The starting design is a nanobody set against a thioesterase from Pseudomonadota, where it covers a patch of strands and the loops beside them.

Target: MARIRLALPAQSLFQLTLPIRIQDINYGGHLSNSAILGLAHEARIAFLAQHGWQELNIEGCGIIMADAAIQFRAEAFHGEMLNISVGLMDAFEYGCDMFYRMVRESDAKEIALVKTALVFFDYGSRSKVAMPAAFASLIPG

Starting nanobody: EVQLVESGGGLVQAGGSLRLSCVASGITLKNNLLAWYRQPPGNERDWVATISIYETHYADSVKGRFTVSRDNAKNTLYLQMNSLEPEDTATYYCWDNAQDIWGQGTLVTVSS

In silico complex, binder last:
Amino acid sequence: MARIRLALPAQSLFQLTLPIRIQDINYGGHLSNSAILGLAHEARIAFLAQHGWQELNIEGCGIIMADAAIQFRAEAFHGEMLNISVGLMDAFEYGCDMFYRMVRESDAKEIALVKTALVFFDYGSRSKVAMPAAFASLIPG
Amino acid sequence: EVQLVESGGGLVQAGGSLRLSCVASGITLKNNLLAWYRQPPGNERDWVATISIYETHYADSVKGRFTVSRDNAKNTLYLQMNSLEPEDTATYYCWDNAQDIWGQGTLVTVSS
């Protein structure tokens, strides 16, 4: 079985630092795999808010997450601070990929790489819609 | 083009001081998680210091002797190195986490 490999773009659009909370910890005493997606979600919300956007309203349309991939790099623990860098790539008519690079601030250790595929969606018509031009302008190339 | 350029390296006697600079172009360093690394001759690159908007952190081997700082107006990251030891001899690299880019490095040689 081939391992998942995530190649992040070199360019980041946004960053956010979040503490690892006790609720993020599994029985093994480290950051849980599912909490990583929750931290990525917080970073996505903050990125959108920086542009005056919400997941349900980006230039009049919403987004849904079509898939996600996580590459685990190192364990992280309660009380540590994670820097989460957010980037966009792989634009297509209805969406793009959002990438998240998670680094522990205390030693610059890479903790996780995350990709979520985002699709623009009109909740009223329940259909995919074209990516708004203002959002598309943020995506390199 | 996004670039990081280190400077300030050179030859210094043990016990001396140097100040390294890392100037960014094509990006702003403001509020970024930034780090200094060093690569001793024939060895792997080692983490030295990290600066964020919240805290600074140092490897045990340099704690108390090195100070990382930034000047957002000059878009520059600094490493003040005091009480240098021969073991500090290395090529020093700056790193920007947000863009995952490195400088080309500046050589520091500490003679006994």

Residues are numbered sequentially along each chain, without an antibody numbering scheme. In CDR1, L33 rests on target N83, V103 and E105. CDR2 and framework residue W47 meet the target loop from E105 to D107, while CDR3 reaches from target Q11 and S12 across to R101 and A108. All structures and outcomes here are computed, and none has been checked by experiment. Each candidate is compared with the template, the best design so far.

The first candidate, A98I/D100N, alters CDR3, where A98 grazes target A10, S12, Q15 and S85, and D100 lies against target R101. The pair is predicted to be deleterious. No reliable pose emerges, so the cause is uncertain, though removing a negative charge beside an arginine may contribute.

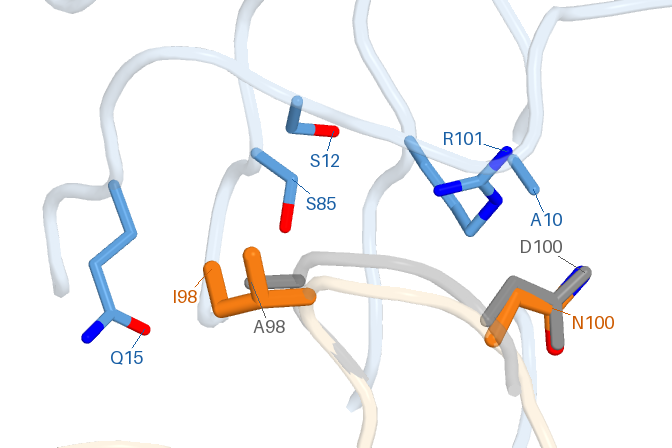
A98I/D100N near target S12, Q15 and R101, with old side chains gray, new ones orange and target residues blue. Throughout, dashed lines are the polar contacts of just the one model drawn; a bond that most other predictions lack is treated as absent in the text.

In N31H/S52D/W95D, N31 of CDR1 only brushes target Q15, S52 of CDR2 hydrogen-bonds to target E105, and W95 of CDR3 covers target A108. Predicted affinity decreases sharply, and the model cannot place the binder with confidence. An aspartate at 52 could repel E105, and one at 95 removes a broad nonpolar surface.

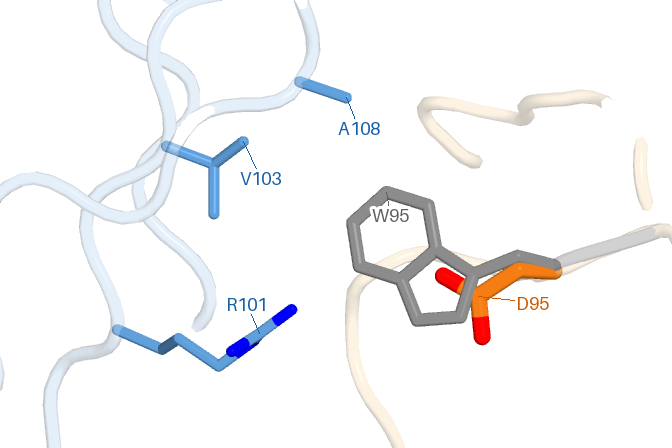
W95D laid onto the template's pose, with target R101, V103 and A108.

S52Y/Y54R/N97M also replaces the serine bonded to E105. Its neighbor Y54 touches target T17, and N97 of CDR3 hydrogen-bonds to target N83, S85 and R101 while resting on V103. These replacements are expected to reduce affinity greatly. Without a dependable pose, their effects cannot be separated.

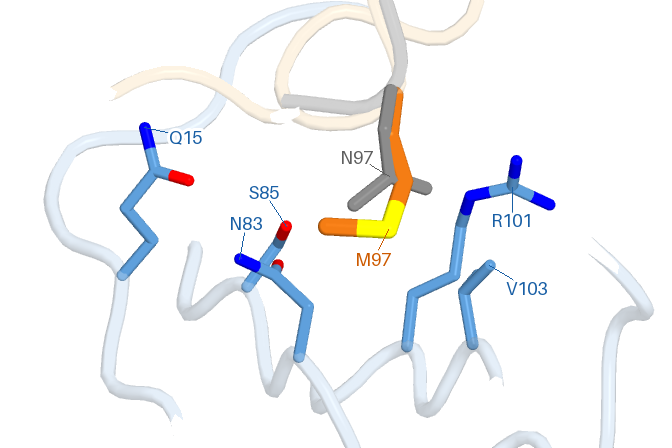
N97M laid onto the template's pose, with target Q15, N83, S85, R101 and V103.

N32F/Y54H changes a CDR1 asparagine that hydrogen-bonds to target Q15, along with the tyrosine on target T17. The combination is predicted to be strongly deleterious and yields no convincing pose. A rigid ring may fit poorly at 32, although the histidine could also be responsible.

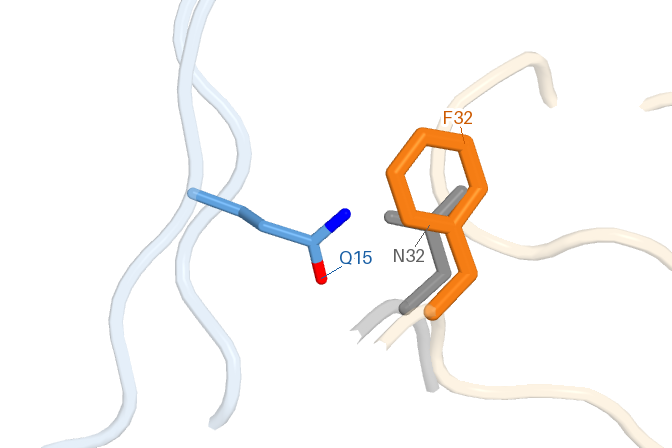
N32F beside target Q15.

H57L/A98S replaces the CDR2 histidine lying on target S106 and the alanine near target S12 and Q15. A large loss of affinity is predicted. The binder's position is again uncertain, so no contacts explain the loss.

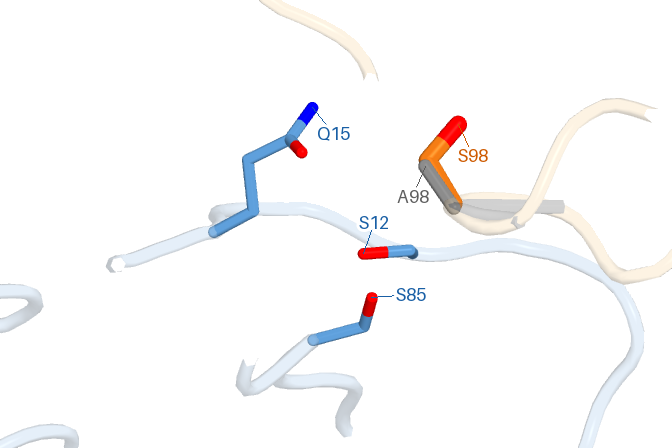
A98S laid onto the template's pose, with target S12, Q15 and S85.

H57Y changes only the histidine on target S106. It is predicted to be beneficial, and this candidate becomes the template. Y57 lies against both E105 and S106, and binder S52 now presses on E105 too. The larger ring probably covers this target loop more fully.

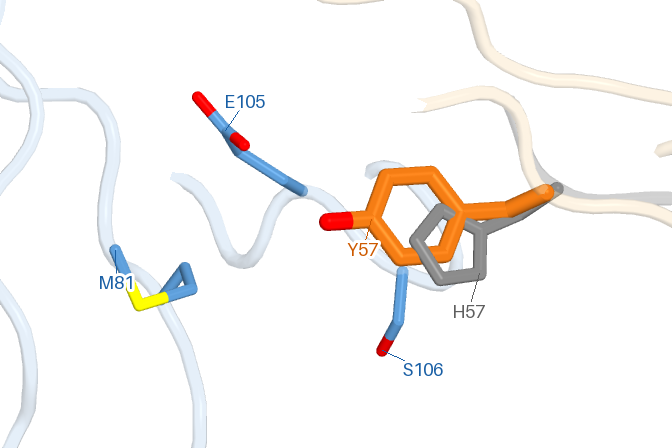
H57Y with target M81, E105 and S106.

Next comes N97L/A98F. In the template, N97 hydrogen-bonds to target N83 and R101 and touches V103, while the backbone of A98 bonds to target S12. Predicted affinity decreases. L97 contacts target V103 and A108 but makes none of the asparagine's hydrogen bonds. F98 keeps the backbone bond and spreads over target S12, F14, Q15 and S85, and binder D100 gains a salt bridge to R101. These gains apparently do not repay what is lost at 97.

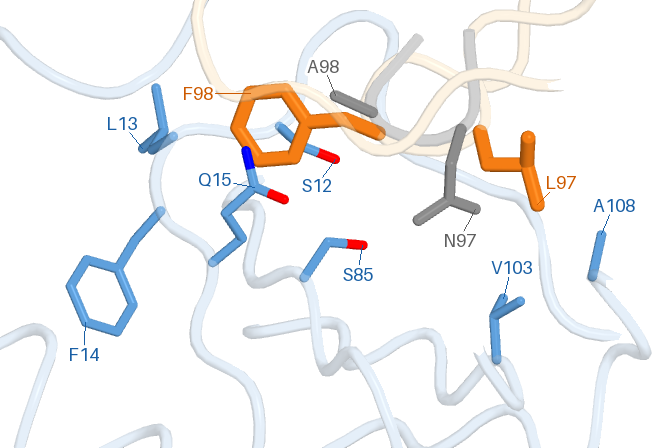
N97L/A98F with target S12, F14, Q15, S85, V103 and A108.

T28S/N32L/A98L combines a CDR1 threonine that has no steady target contact with the asparagine bonded to Q15 and the alanine bonded to S12. The set is expected to enhance affinity, and all three replacements enter the template. S28 stays out of contact, and L32 only skims Q15. L98 retains the backbone bond and packs against S12 and Q15, while binder N31 gains a backbone bond to Q15 and binder Q99 settles against S12. Better filling around these two target residues is a plausible cause, but no single replacement can be credited.

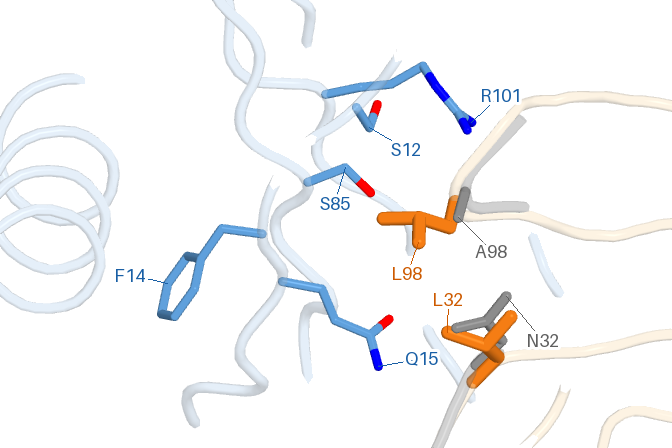
N32L/A98L with target S12, F14, Q15, S85 and R101.

L33K replaces the leucine seated on target N83, V103 and E105. Predicted affinity falls steeply, and no trustworthy pose remains. Although lysine could in principle pair with E105, this site seems to need a compact nonpolar group against V103.

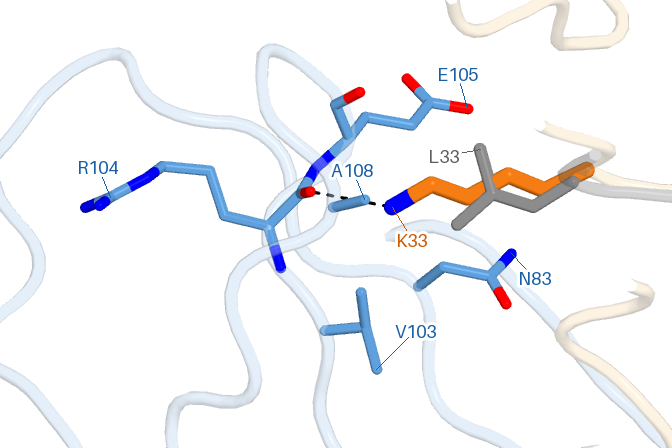
L33K with target N83, V103, R104, E105 and A108.

Y54R alters a tyrosine that, in the present template, no longer touches the target consistently. The replacement is predicted to be deleterious. R54 finds no steady partner either, and binder Q99 loses its packing on target S12. The local contacts do not explain the result.

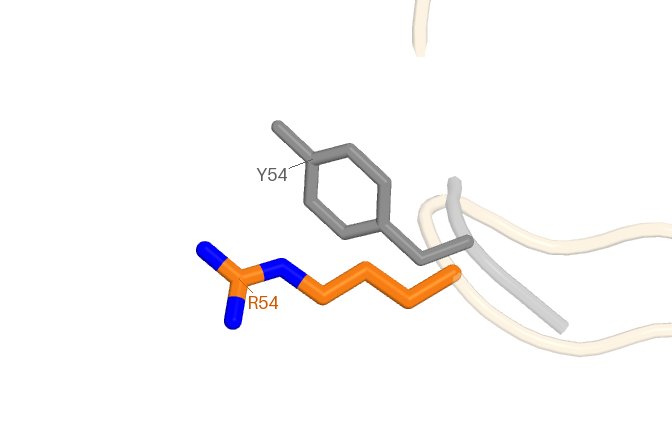
Y54R, with no target residue close enough to be drawn.

L98R exchanges the leucine that packs on target S12 and Q15 and bonds to S12 through its backbone. It is expected to reduce affinity substantially. The backbone bond survives, but the packing disappears and the binder shifts, costing L33 its contact with target V103 and N97 its backbone bond to target R101. A long, charged side chain is probably hard to accommodate here, especially with R101 nearby.

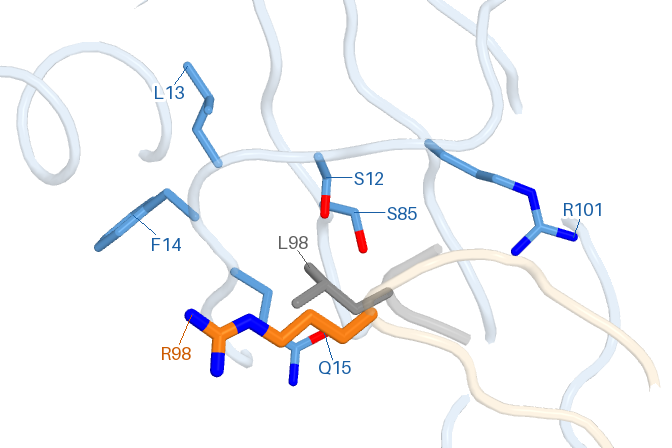
L98R with target S12, F14, Q15, S85 and R101.

I53E/Y54R changes adjacent CDR2 residues, neither in steady contact with the target. Predicted affinity increases, and the template takes both replacements. Because Y54R alone lowered predicted affinity on the same template, E53 makes the difference, by itself or together with R54. Neither new residue holds a target contact, so the mechanism is unclear; an effect on the loop's own shape is possible.

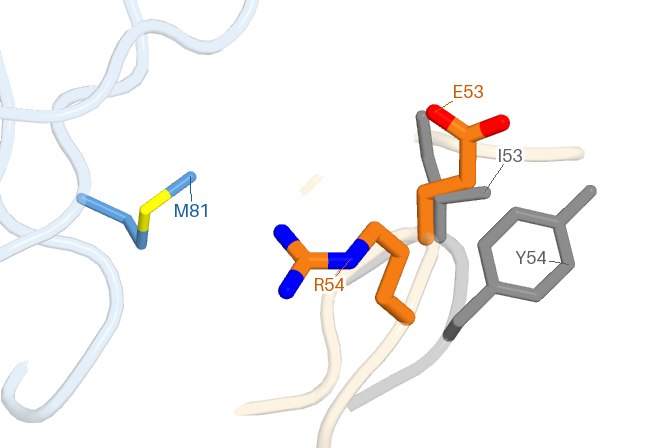
I53E/Y54R with target M81.

N31S/L32Y returns to CDR1, where the backbone of N31 bonds to target Q15 and L32 lightly touches it. This pair is predicted to be highly deleterious. S31 loses the bond, while Y32 makes its own and packs on target Q15 and L16. Binder W95 gains contact with target V103, but Q99 loses both its hydrogen bond and its packing at target S12. The ring may gain local contact at the expense of the fit of CDR3.

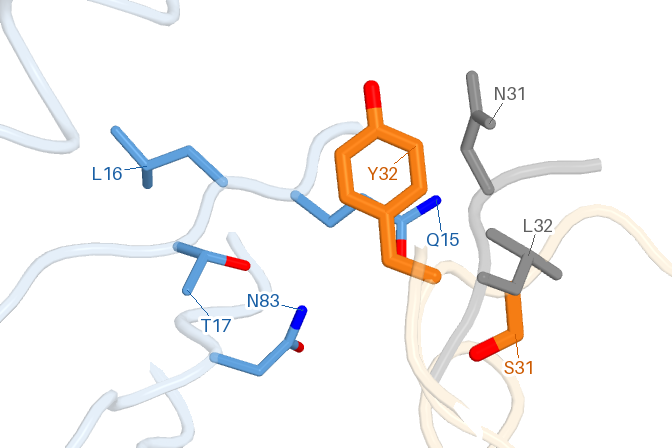
N31S/L32Y with target Q15, L16, T17 and N83.

L33W/Q99T replaces the leucine on target N83, V103 and E105 and the glutamine that lies on target Q11 and S12 and bonds to the S12 backbone. A marked drop in affinity is predicted, with no well-defined pose. Tryptophan may be too bulky for the leucine's site, and threonine too short to reach S12.

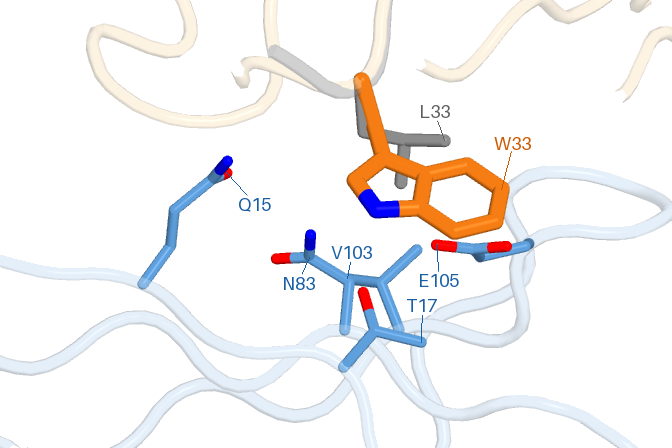
L33W laid onto the template's pose, with target Q15, T17, N83, V103 and E105.

N97I/D100Y replaces the asparagine bonded to target N83 and R101 and the aspartate salt-bridged to R101. The pair is predicted to be beneficial and is carried forward. I97 packs on target Q15, N83, S85 and V103 and, unlike the earlier leucine, keeps the backbone bond to R101. Y100 lies against target L8, P9, Q11, S12, F99 and R101 and hydrogen-bonds to S12. Elsewhere, binder L32 and L33 engage Q15 and R54 forms a salt bridge with E105, while W95 leaves A108 and L98 loosens at S12 and Q15. Broader packing probably outweighs the lost polar contacts, though neither replacement is tested alone.

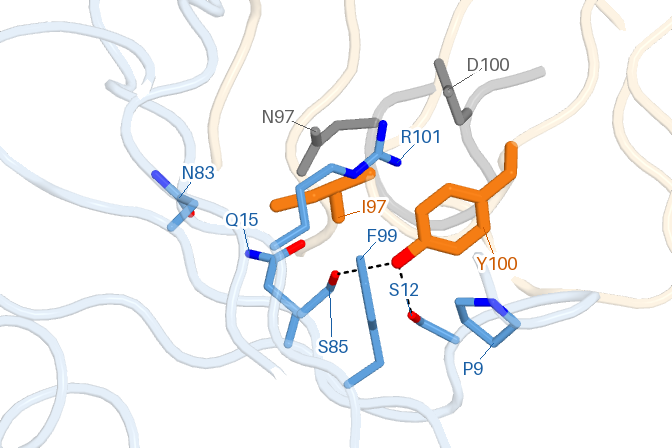
N97I/D100Y with target P9, S12, Q15, N83, S85, F99 and R101.

S52T adds a methyl group to the serine that touches and hydrogen-bonds to target E105. Despite the small change, predicted affinity decreases greatly. T52 still touches E105, but the hydrogen bond is gone, perhaps because branching turns the hydroxyl away.

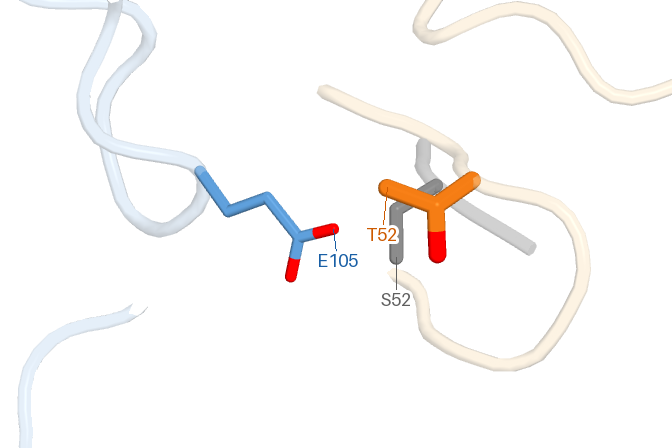
S52T beside target E105.

The best design overall is therefore the template carrying T28S/N32L/I53E/Y54R/H57Y/N97I/A98L/D100Y. Its interface is modelled with confidence, and its predicted affinity is far above that of the starting design.

Final nanobody: EVQLVESGGGLVQAGGSLRLSCVASGISLKNLLLAWYRQPPGNERDWVATISERETYYADSVKGRFTVSRDNAKNTLYLQMNSLEPEDTATYYCWDILQYIWGQGTLVTVSS

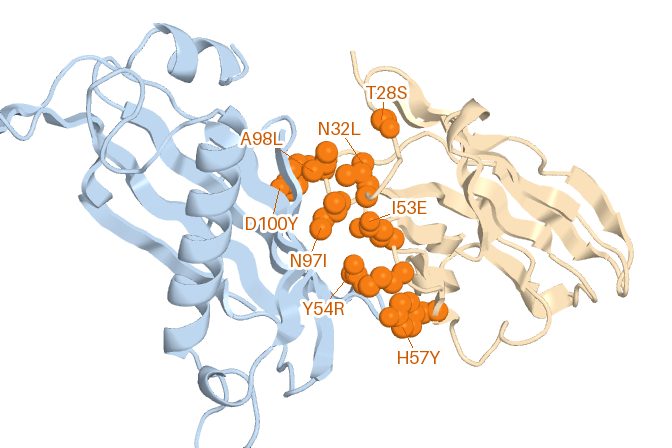
The final complex, with the target pale blue, the binder pale orange and side chains that differ from the start as orange spheres.

Against this target, the predictions favor medium-sized aliphatic side chains over the strands: binder L33 and I97 on target N83 and V103, L98 on target S12 and F14, and L32 on target Q15. Backbone hydrogen bonds to Q15 and R101 accompany this packing. Tyrosines suit the flanking loops, with binder Y100 beside target L8, P9, Q11 and S12, and Y57 on target E105 and S106. E105 is the polar focus, best met by an unbranched serine at 52 and joined by Y57 and R54, the arginine being favored only alongside E53.

The clearest things to avoid, each predicted to be costly on its own, are lysine at 33, arginine at 98 and threonine at 52. Aromatic rings at 32 or 33 and aspartate at 95 also look unfavorable, although they appear only in combination with other replacements.